# Fitting a minibinder to an inorganic diphosphatase

The binder covers a surface of strands and loops on the inorganic diphosphatase of Adhaeribacter aerolatus. The loops carry many acidic and amide side chains, while the strands mix polar groups with aromatic and aliphatic ones.

Target sequence: MVAGCKTDYQHLPTFSEQKQLQVVILTPAGSNHPQAYDAQKKTFVNMQDAGLPASIKFLPAPANLGFIPSTALKNAETAESYPLQALVLAESVATGTVVEVIPIGTLTLQIADETNYVIVTIPAKPSEQVVAAATLAELKTKYPAAKEIIQQWFLHHNPNQKARLGGWHDEKYTEDLIRRWLE

The starting design is a helical minibinder of 64 residues: SLEYYKKKVNTITYEELKELGLSERALKAYRRKVRSGNFGAKKPDEFYQKLVEELAEILMKESQ

In silico complex, binder last:
Amino acid sequence: MVAGCKTDYQHLPTFSEQKQLQVVILTPAGSNHPQAYDAQKKTFVNMQDAGLPASIKFLPAPANLGFIPSTALKNAETAESYPLQALVLAESVATGTVVEVIPIGTLTLQIADETNYVIVTIPAKPSEQVVAAATLAELKTKYPAAKEIIQQWFLHHNPNQKARLGGWHDEKYTEDLIRRWLE
Amino acid sequence: SLEYYKKKVNTITYEELKELGLSERALKAYRRKVRSGNFGAKKPDEFYQKLVEELAEILMKESQ
């Protein structure tokens, strides 16, 4: 093993060689222990809250939470940027798994007077899909309860951080959002 | 104490912060902490704790 040679998950290609959007999984479905990626050390770490491992004080993650590599959402108030976050509607996959996905829409939330984005996706491999809805319209018509569960989870998972619904936005909006924040 | 405010920042809501009439500096520090705690966020725990400490210091000074 060559010391110091580690995968840079932050800068993996946004799209695979098959031109499918990629998501790096941080917090597996069913976990209540959110994970983060330390881009300097190139390691996955438990998120901390006041020096203790953070936990979700609601229901555990309803699906896999992760980020879209080589994206950077920027804000005029600060020099810091963060990758676009994504939800992958699938069975639990381990932290650090890279999943090829189909983006089906964007949920927006208002938190602390700012818009927050969740890119909702399904696995590109049909055998991994649990919600067989490749568009927002299909999600709304075939799985309206799944859409509502996702919405309510993001609105309420942090009792100390009030979130209000912004809206649900279709595939076109989602593609434009990703393209806008490509690094 | 700073430790008291460090614990308080983890439970105080943005609306409560505004109701206390704190400065725009405090509100901006809160928003920065929110961004760093996003489930897709990539910042390590040391960075997050630095933001928590920064907000706690602001709350402590403005509540005096």

Every structure and every verdict on binding here comes from prediction, not measurement. Each step mutates the best design so far, called the reference, and is compared with it.

## 1. Tyr30Trp

Binder Tyr30, in helix 3, rests against target Ala112. With tryptophan here, the design underperforms badly in silico, and the mutation is dropped. The complex cannot be modelled reliably, so new contacts are unknown. The larger ring may not fit.

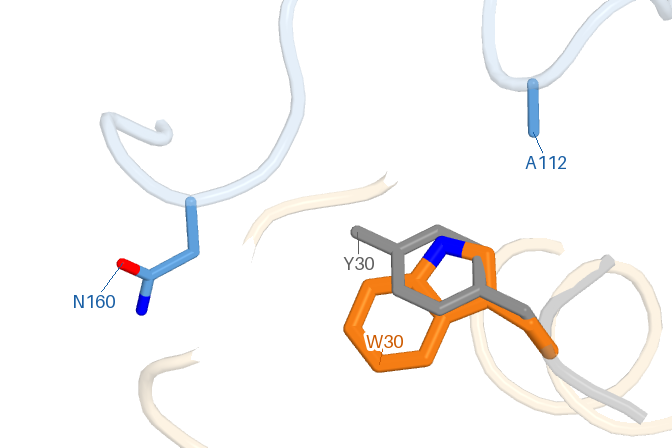
Tyr30Trp near target Ala112 and Asn160, with the old side chain gray, the new one orange and target residues blue. The close-ups each come from a single predicted structure, whose polar contacts are dashed; the text counts only contacts that most of the models share.

## 2. Phe39Trp

At the end of helix 3, Phe39 lies among target Pro34, Ile56, Leu65, Trp153 and His157. Tryptophan leaves the modelled interaction about the same, so the reference stands. It keeps those neighbours, reaches target Phe154, and hydrogen bonds to His157 and, through backbone, Gln85. Added contacts need not bring a predicted gain.

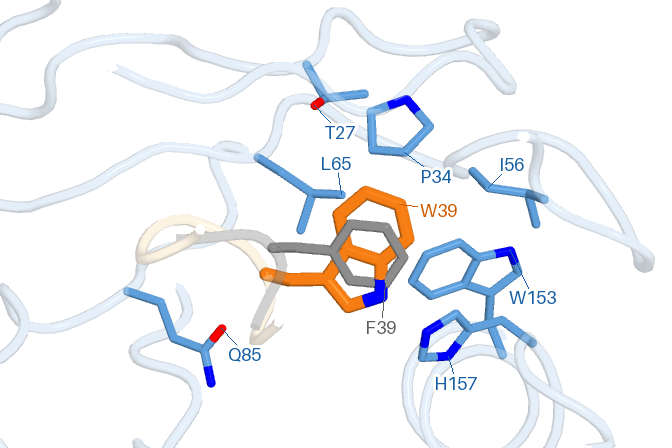
Phe39Trp among target Pro34, Ile56, Leu65, Gln85, Trp153 and His157.

## 3. Phe47Leu

Phe47, in helix 4, leans on target Glu80. The modelled interaction gets weaker with leucine, and phenylalanine stays. Leu47 still touches Glu80, but binder Arg32 stops packing there, and binder Asn10 loses a backbone hydrogen bond to target Asn160. The broad ring may support the surrounding interface better.

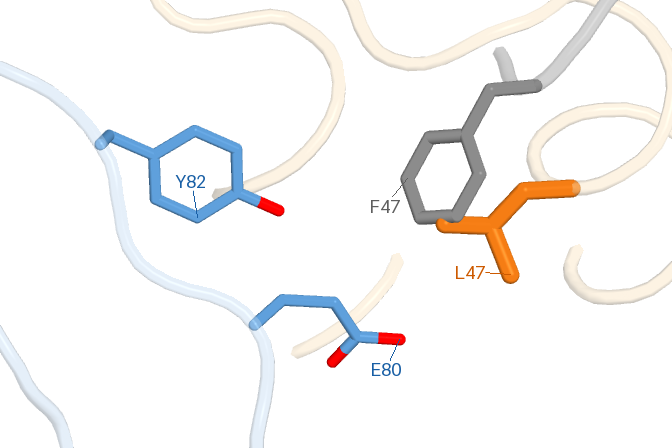
Phe47Leu beside target Glu80 and Tyr82.

## 4. Lys42Tyr and Pro44Ser

Both positions lie in the loop between helices 3 and 4. Lys42 grazes target Tyr37 and Asp38, while Pro44 sits against Asp38. The pair outperforms the reference in silico and is carried forward.

Tyr42 settles against target Gln10, Tyr37, Phe67 and Pro83, whereas Ser44 hardly reaches Asp38. An aromatic side chain plausibly suits this ring-rich patch, though removing proline may also free the backbone. Neither mutation is tested alone.

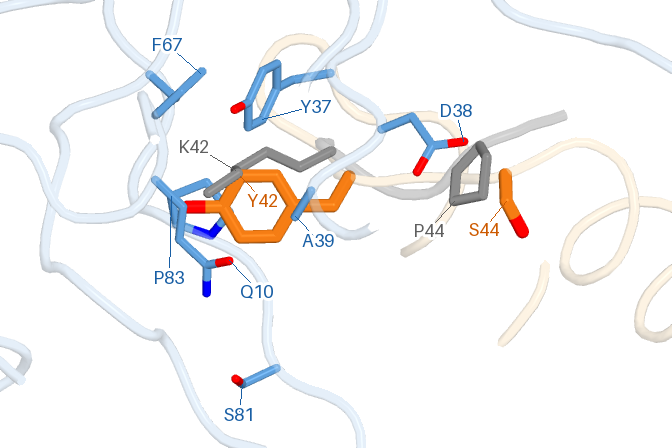
Lys42Tyr and Pro44Ser with target Gln10, Tyr37, Asp38, Phe67 and Pro83.

## 5. Glu15Ser

Glu15, in helix 2, touches target Lys162. Serine performs on a par with the reference in silico and is not adopted. It finds no lasting partner, which suggests that the lysine contact contributes little.

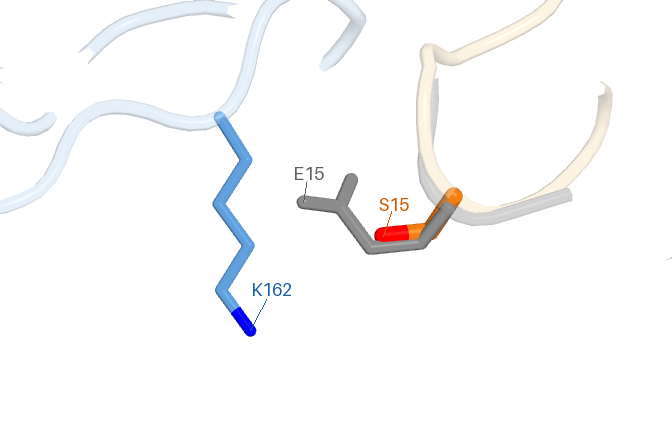
Glu15Ser near target Lys162.

## 6. Ala41Phe and Asp45Leu

Loop residue Ala41 contacts target Tyr82, and Asp45, in helix 4, only brushes target Gln48. With both mutations the modelled interaction gets stronger, giving a new reference.

Phe41 occupies the patch of target Gln10, Tyr37, Ala39, Phe67 and Pro83. Leu45 meets target Gln48 and makes a backbone hydrogen bond to Asp38. Binder Gly40 and Tyr42 now pair their backbones with target Tyr37 and Ala39, while binder Phe39 leaves target Pro34 and Leu65. The loop appears to resettle along the target strand, a benefit that cannot be assigned to either mutation alone.

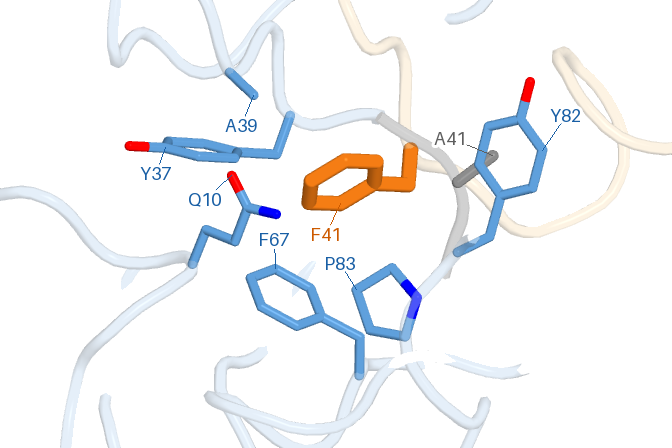
Ala41Phe among target Gln10, Tyr37, Ala39, Phe67, Tyr82 and Pro83.

## 7. Lys43Val

In the same loop, Lys43 lies against target Glu80 and Tyr82 and shares a backbone hydrogen bond with Gln40. Valine makes no clear difference in silico, so lysine remains. Val43 gives up Glu80 but keeps Tyr82 and the backbone bond, which probably matters more than the charge.

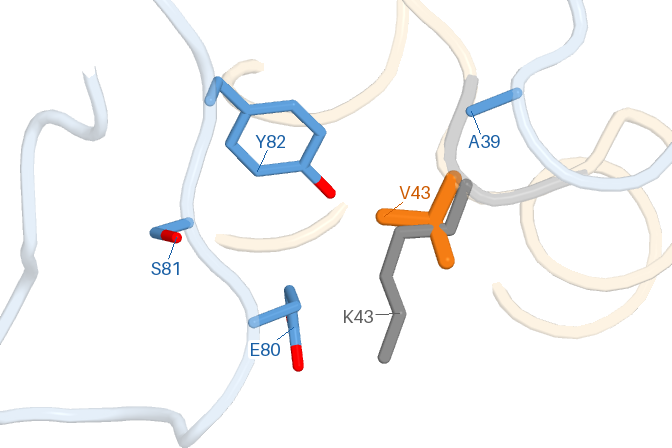
Lys43Val near target Ala39, Glu80, Ser81 and Tyr82.

## 8. Lys28Arg and Val34Leu

In helix 3, Lys28 skims target Glu77 and Val34 contacts target Gln161. The modelled interaction gets much weaker, and the pair is discarded. Neither new residue holds a steady contact, and binder Tyr14 loses both packing and a hydrogen bond with target Asp113. Added bulk at either position may shift the helices.

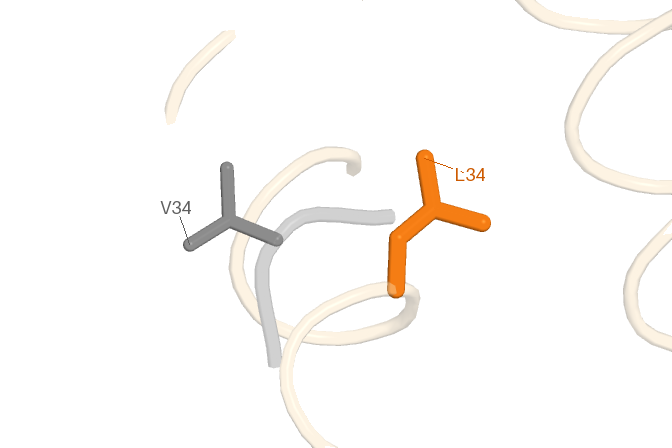
Val34Leu, with the old binder laid onto the new pose and no target residue close enough to draw.

## 9. Asn10Gln

Asn10, in helix 1, hydrogen bonds to target Asp49 and touches Ala50. The longer amide roughly matches the reference in silico and is not kept. It trades Asp49 for packing against target Ala50 and Leu52. New contacts elsewhere, including a hydrogen bond from binder Tyr30 to the backbone of target Asn160, may compensate.

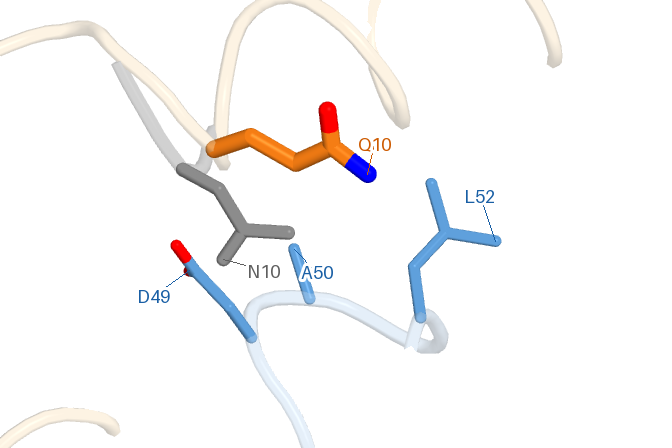
Asn10Gln beside target Asp49, Ala50 and Leu52.

## 10. Gly40Ala

Loop residue Gly40 pairs its backbone with that of target Tyr37. The alanine variant underperforms in silico, so glycine is retained. Ala40 keeps the bond and touches target Phe67, but binder Tyr42 loses hydrogen bonds to target Ala39 and Gln48. Even a methyl group seems to disturb the loop's fit.

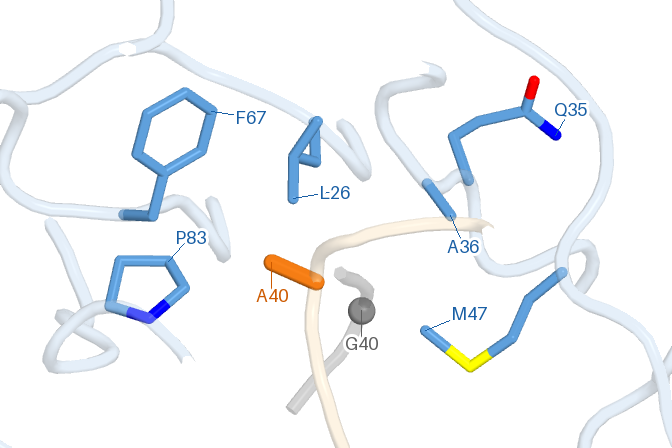
Gly40Ala among target Leu26, Gln35, Ala36, Met47, Phe67 and Pro83.

## 11. Arg32Glu and Gly40Ile

Arg32, in helix 3, touches target Thr78 and forms a salt bridge with Glu80, while Gly40 bonds to target Tyr37. This pair underperforms by a wide margin in silico and is set aside.

Glu32 loses the bridge but hydrogen bonds to target Tyr82. Ile40 contacts target Leu26, Met47, Leu65 and Gly66 and forfeits the backbone bond. Either lost backbone pairing or a negative charge facing an acidic loop could be responsible.

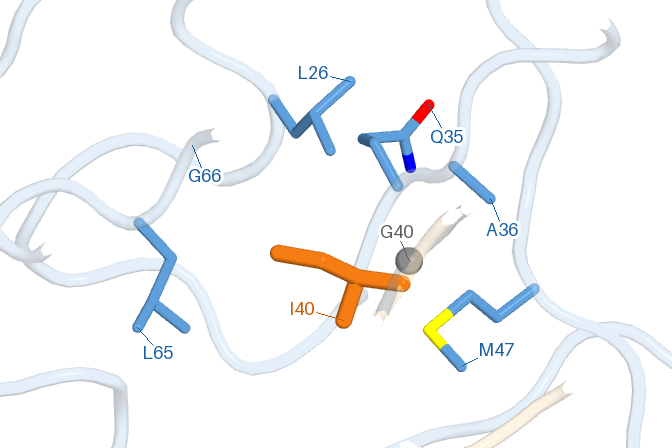
Gly40Ile among target Leu26, Met47, Leu65 and Gly66.

## 12. Arg32His and Gly40Ile

Histidine now replaces the arginine bridging to target Glu80, and isoleucine again replaces the glycine paired with target Tyr37. The modelled interaction gets far weaker, leaving the reference unchanged. His32 hydrogen bonds to Glu80, while Ile40 meets target Leu26 and Gln85 without the backbone bond. The shared isoleucine is a likely culprit, but both variants also remove Arg32.

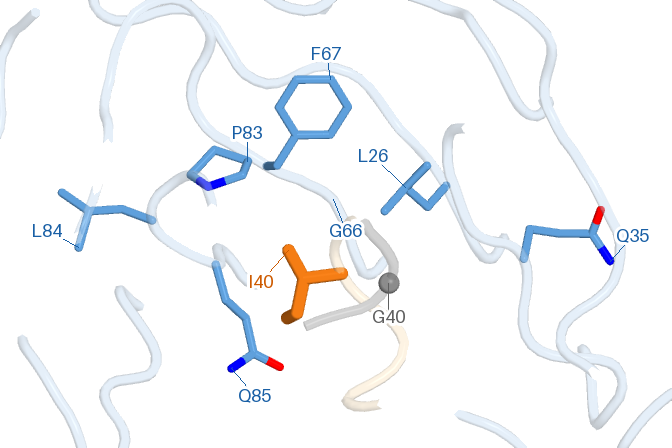
Gly40Ile near target Leu26, Phe67, Pro83 and Gln85.

## 13. Thr13Leu and Lys18Arg

Thr13, in the loop before helix 2, rests on target Asn160. Lys18, within that helix, forms a salt bridge with target Asp113. In silico the double mutant underperforms severely, and it goes no further. Its placement on the target is too uncertain for contacts to explain why.

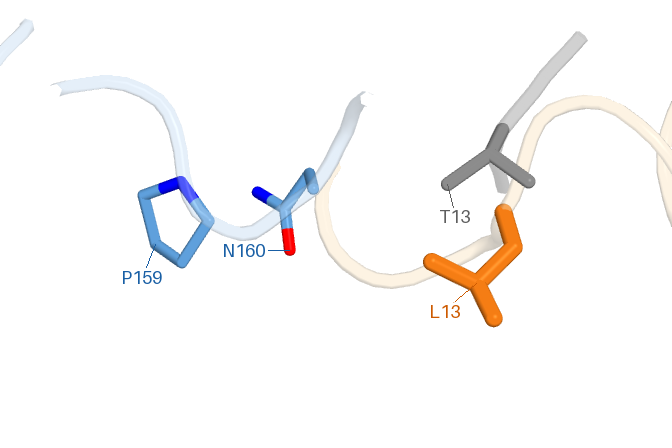
Thr13Leu near target Pro159 and Asn160.

## 14. Lys6Phe

Lys6, in helix 1, makes only glancing contact with target Ala50. With phenylalanine the modelled interaction gets much weaker, so lysine stays. The ring does lie against Ala50, but binder Tyr14 and Tyr30 lose packing with target Asp113 and Ala112, and binder Arg35 loses its bridge to target Glu77. Accommodating the ring may tilt the binder.

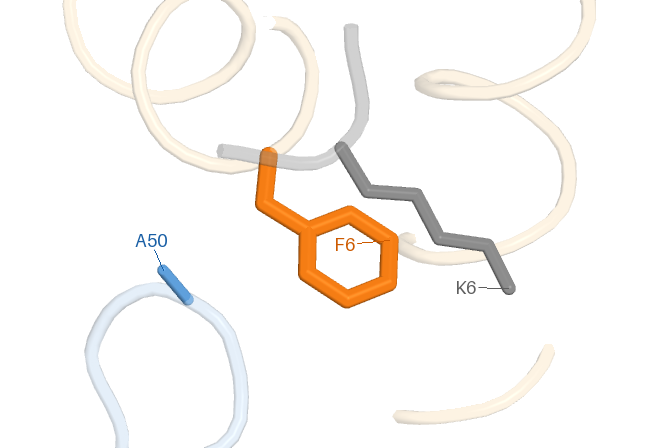
Lys6Phe beside target Ala50.

## 15. Glu15Tyr and Arg32Phe

Binder Glu15 touches target Lys162, and binder Arg32 engages target Thr78 and Glu80. The aromatic pair greatly underperforms in silico and is dropped. Tyr15 scarcely reaches target Asp113, and Phe32 lies against Glu80 with no charge to offer. Since position 15 tolerates serine, the lost salt bridge is a plausible cause, although tyrosine's bulk may also hurt.

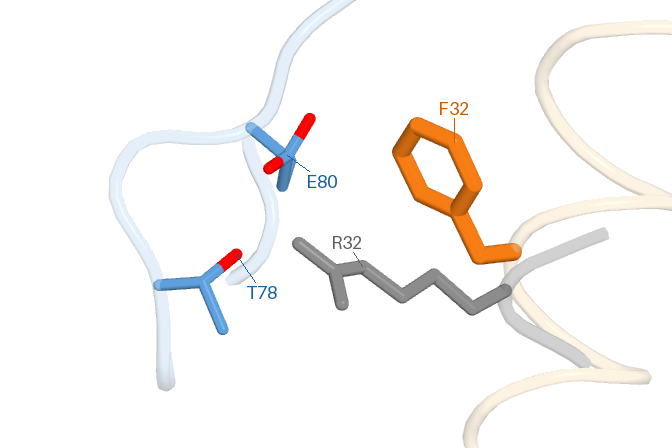
Arg32Phe near target Thr78 and Glu80.

## 16. Ser36Tyr and Phe47Tyr

Ser36, in helix 3, contacts target Tyr82, and binder Phe47 contacts target Glu80. The modelled interaction gets weaker, and neither mutation is kept. Both tyrosines hydrogen bond to Glu80, while binder Asn38 loses its bond to target Asn116. The new bonds may not repay the cost of stripping water from a carboxylate.

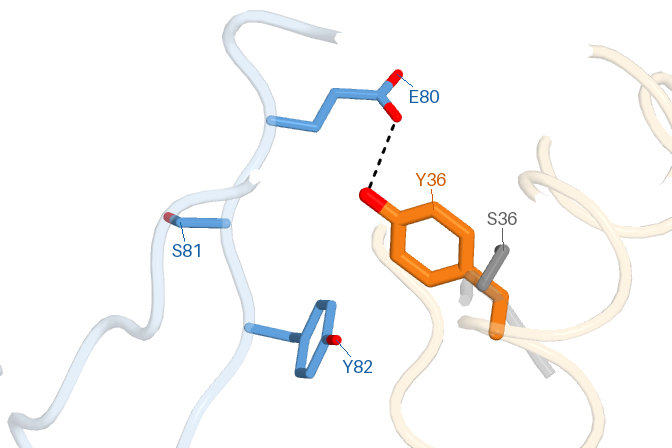
Ser36Tyr beside target Glu80, Ser81 and Tyr82.

## 17. Phe39Val

In the current reference, binder Phe39 lies against target Tyr82, away from its original neighbours. Valine outperforms it in silico and enters the reference.

Val39 touches target Pro83. Binder Asn38 exchanges its bond to target Asn116 for bonds to Gln85 and Gln161, and binder Arg35 gains one to target Asn75. With the loop rearranged, a smaller side chain probably lets the end of helix 3 seat better.

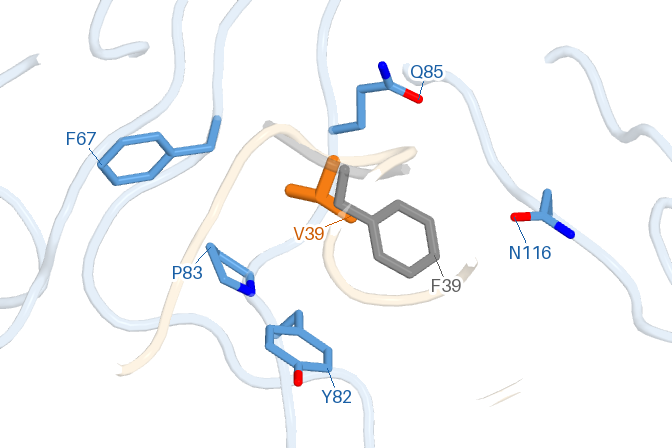
Phe39Val among target Phe67, Tyr82, Pro83, Gln85 and Asn116.

## 18. Ile12Gln and Tyr30Leu

Loop residue Ile12 just reaches target Asn160, and binder Tyr30 rests on target Ala112. The modelled interaction gets far weaker, and the reference holds. Neither replacement finds a stable partner, and binder Asn10 and Arg35 lose hydrogen bonds to target Asp49 and Asn75. Together with step 1, this suggests that position 30 is sensitive to shape, though Ile12Gln may share the blame.

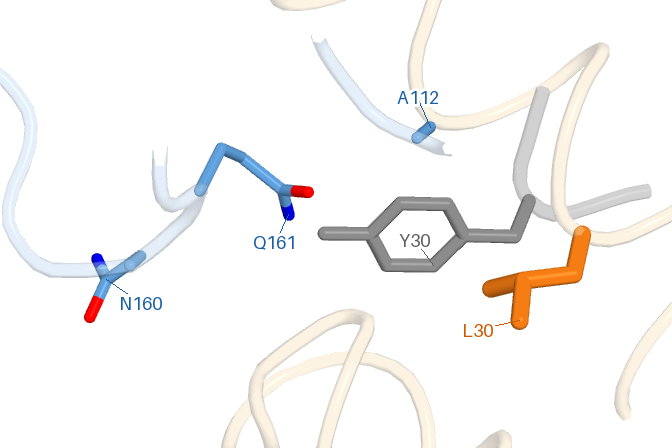
Tyr30Leu near target Ala112, Asn160 and Gln161.

## What this target wants

The best design comes from step 17 and carries Phe39Val, Ala41Phe, Lys42Tyr, Pro44Ser and Asp45Leu. It far outperforms the start in silico, with a confidently predicted interface.

Final sequence: SLEYYKKKVNTITYEELKELGLSERALKAYRRKVRSGNVGFYKSLEFYQKLVEELAEILMKESQ

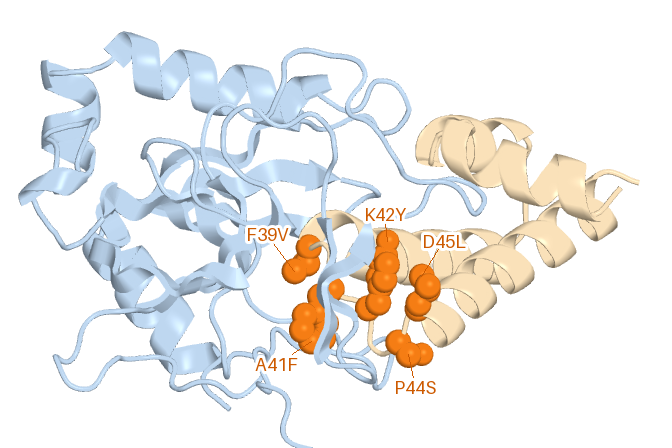
The final complex, with the target pale blue, the binder pale orange and side chains that differ from the start as orange spheres.

The predictions favor a binder loop that pairs its backbone with target Tyr37, Ala39 and Gln40. It fares best with compact valine at 39, glycine at 40 and aromatic rings at 41 and 42, the rings having arrived alongside Leu45 and Ser44. Phe41 covers target Tyr37, Phe67, Tyr82 and Pro83, while Tyr42 ends up against target Ala36, Val45 and Met47.

Opposite the target's acids, the favored design keeps positive charges. Binder Arg31 and Arg35 bridge to target Glu77 and Glu114, Arg32 to target Glu80, and Lys18 to target Asp113, though no step isolates these bridges. It also keeps Tyr14 and Tyr30 against target Ala112, and Phe47 against target Glu80.

Binder positions 10, 15 and 43 tolerate the single mutations tried. The predictions disfavor a side chain at 40, phenylalanine at 6, tryptophan at 30, leucine at 47, and every tested pair that removes Arg32. Above all, they argue against buying a local contact at the expense of backbone pairing or salt bridges.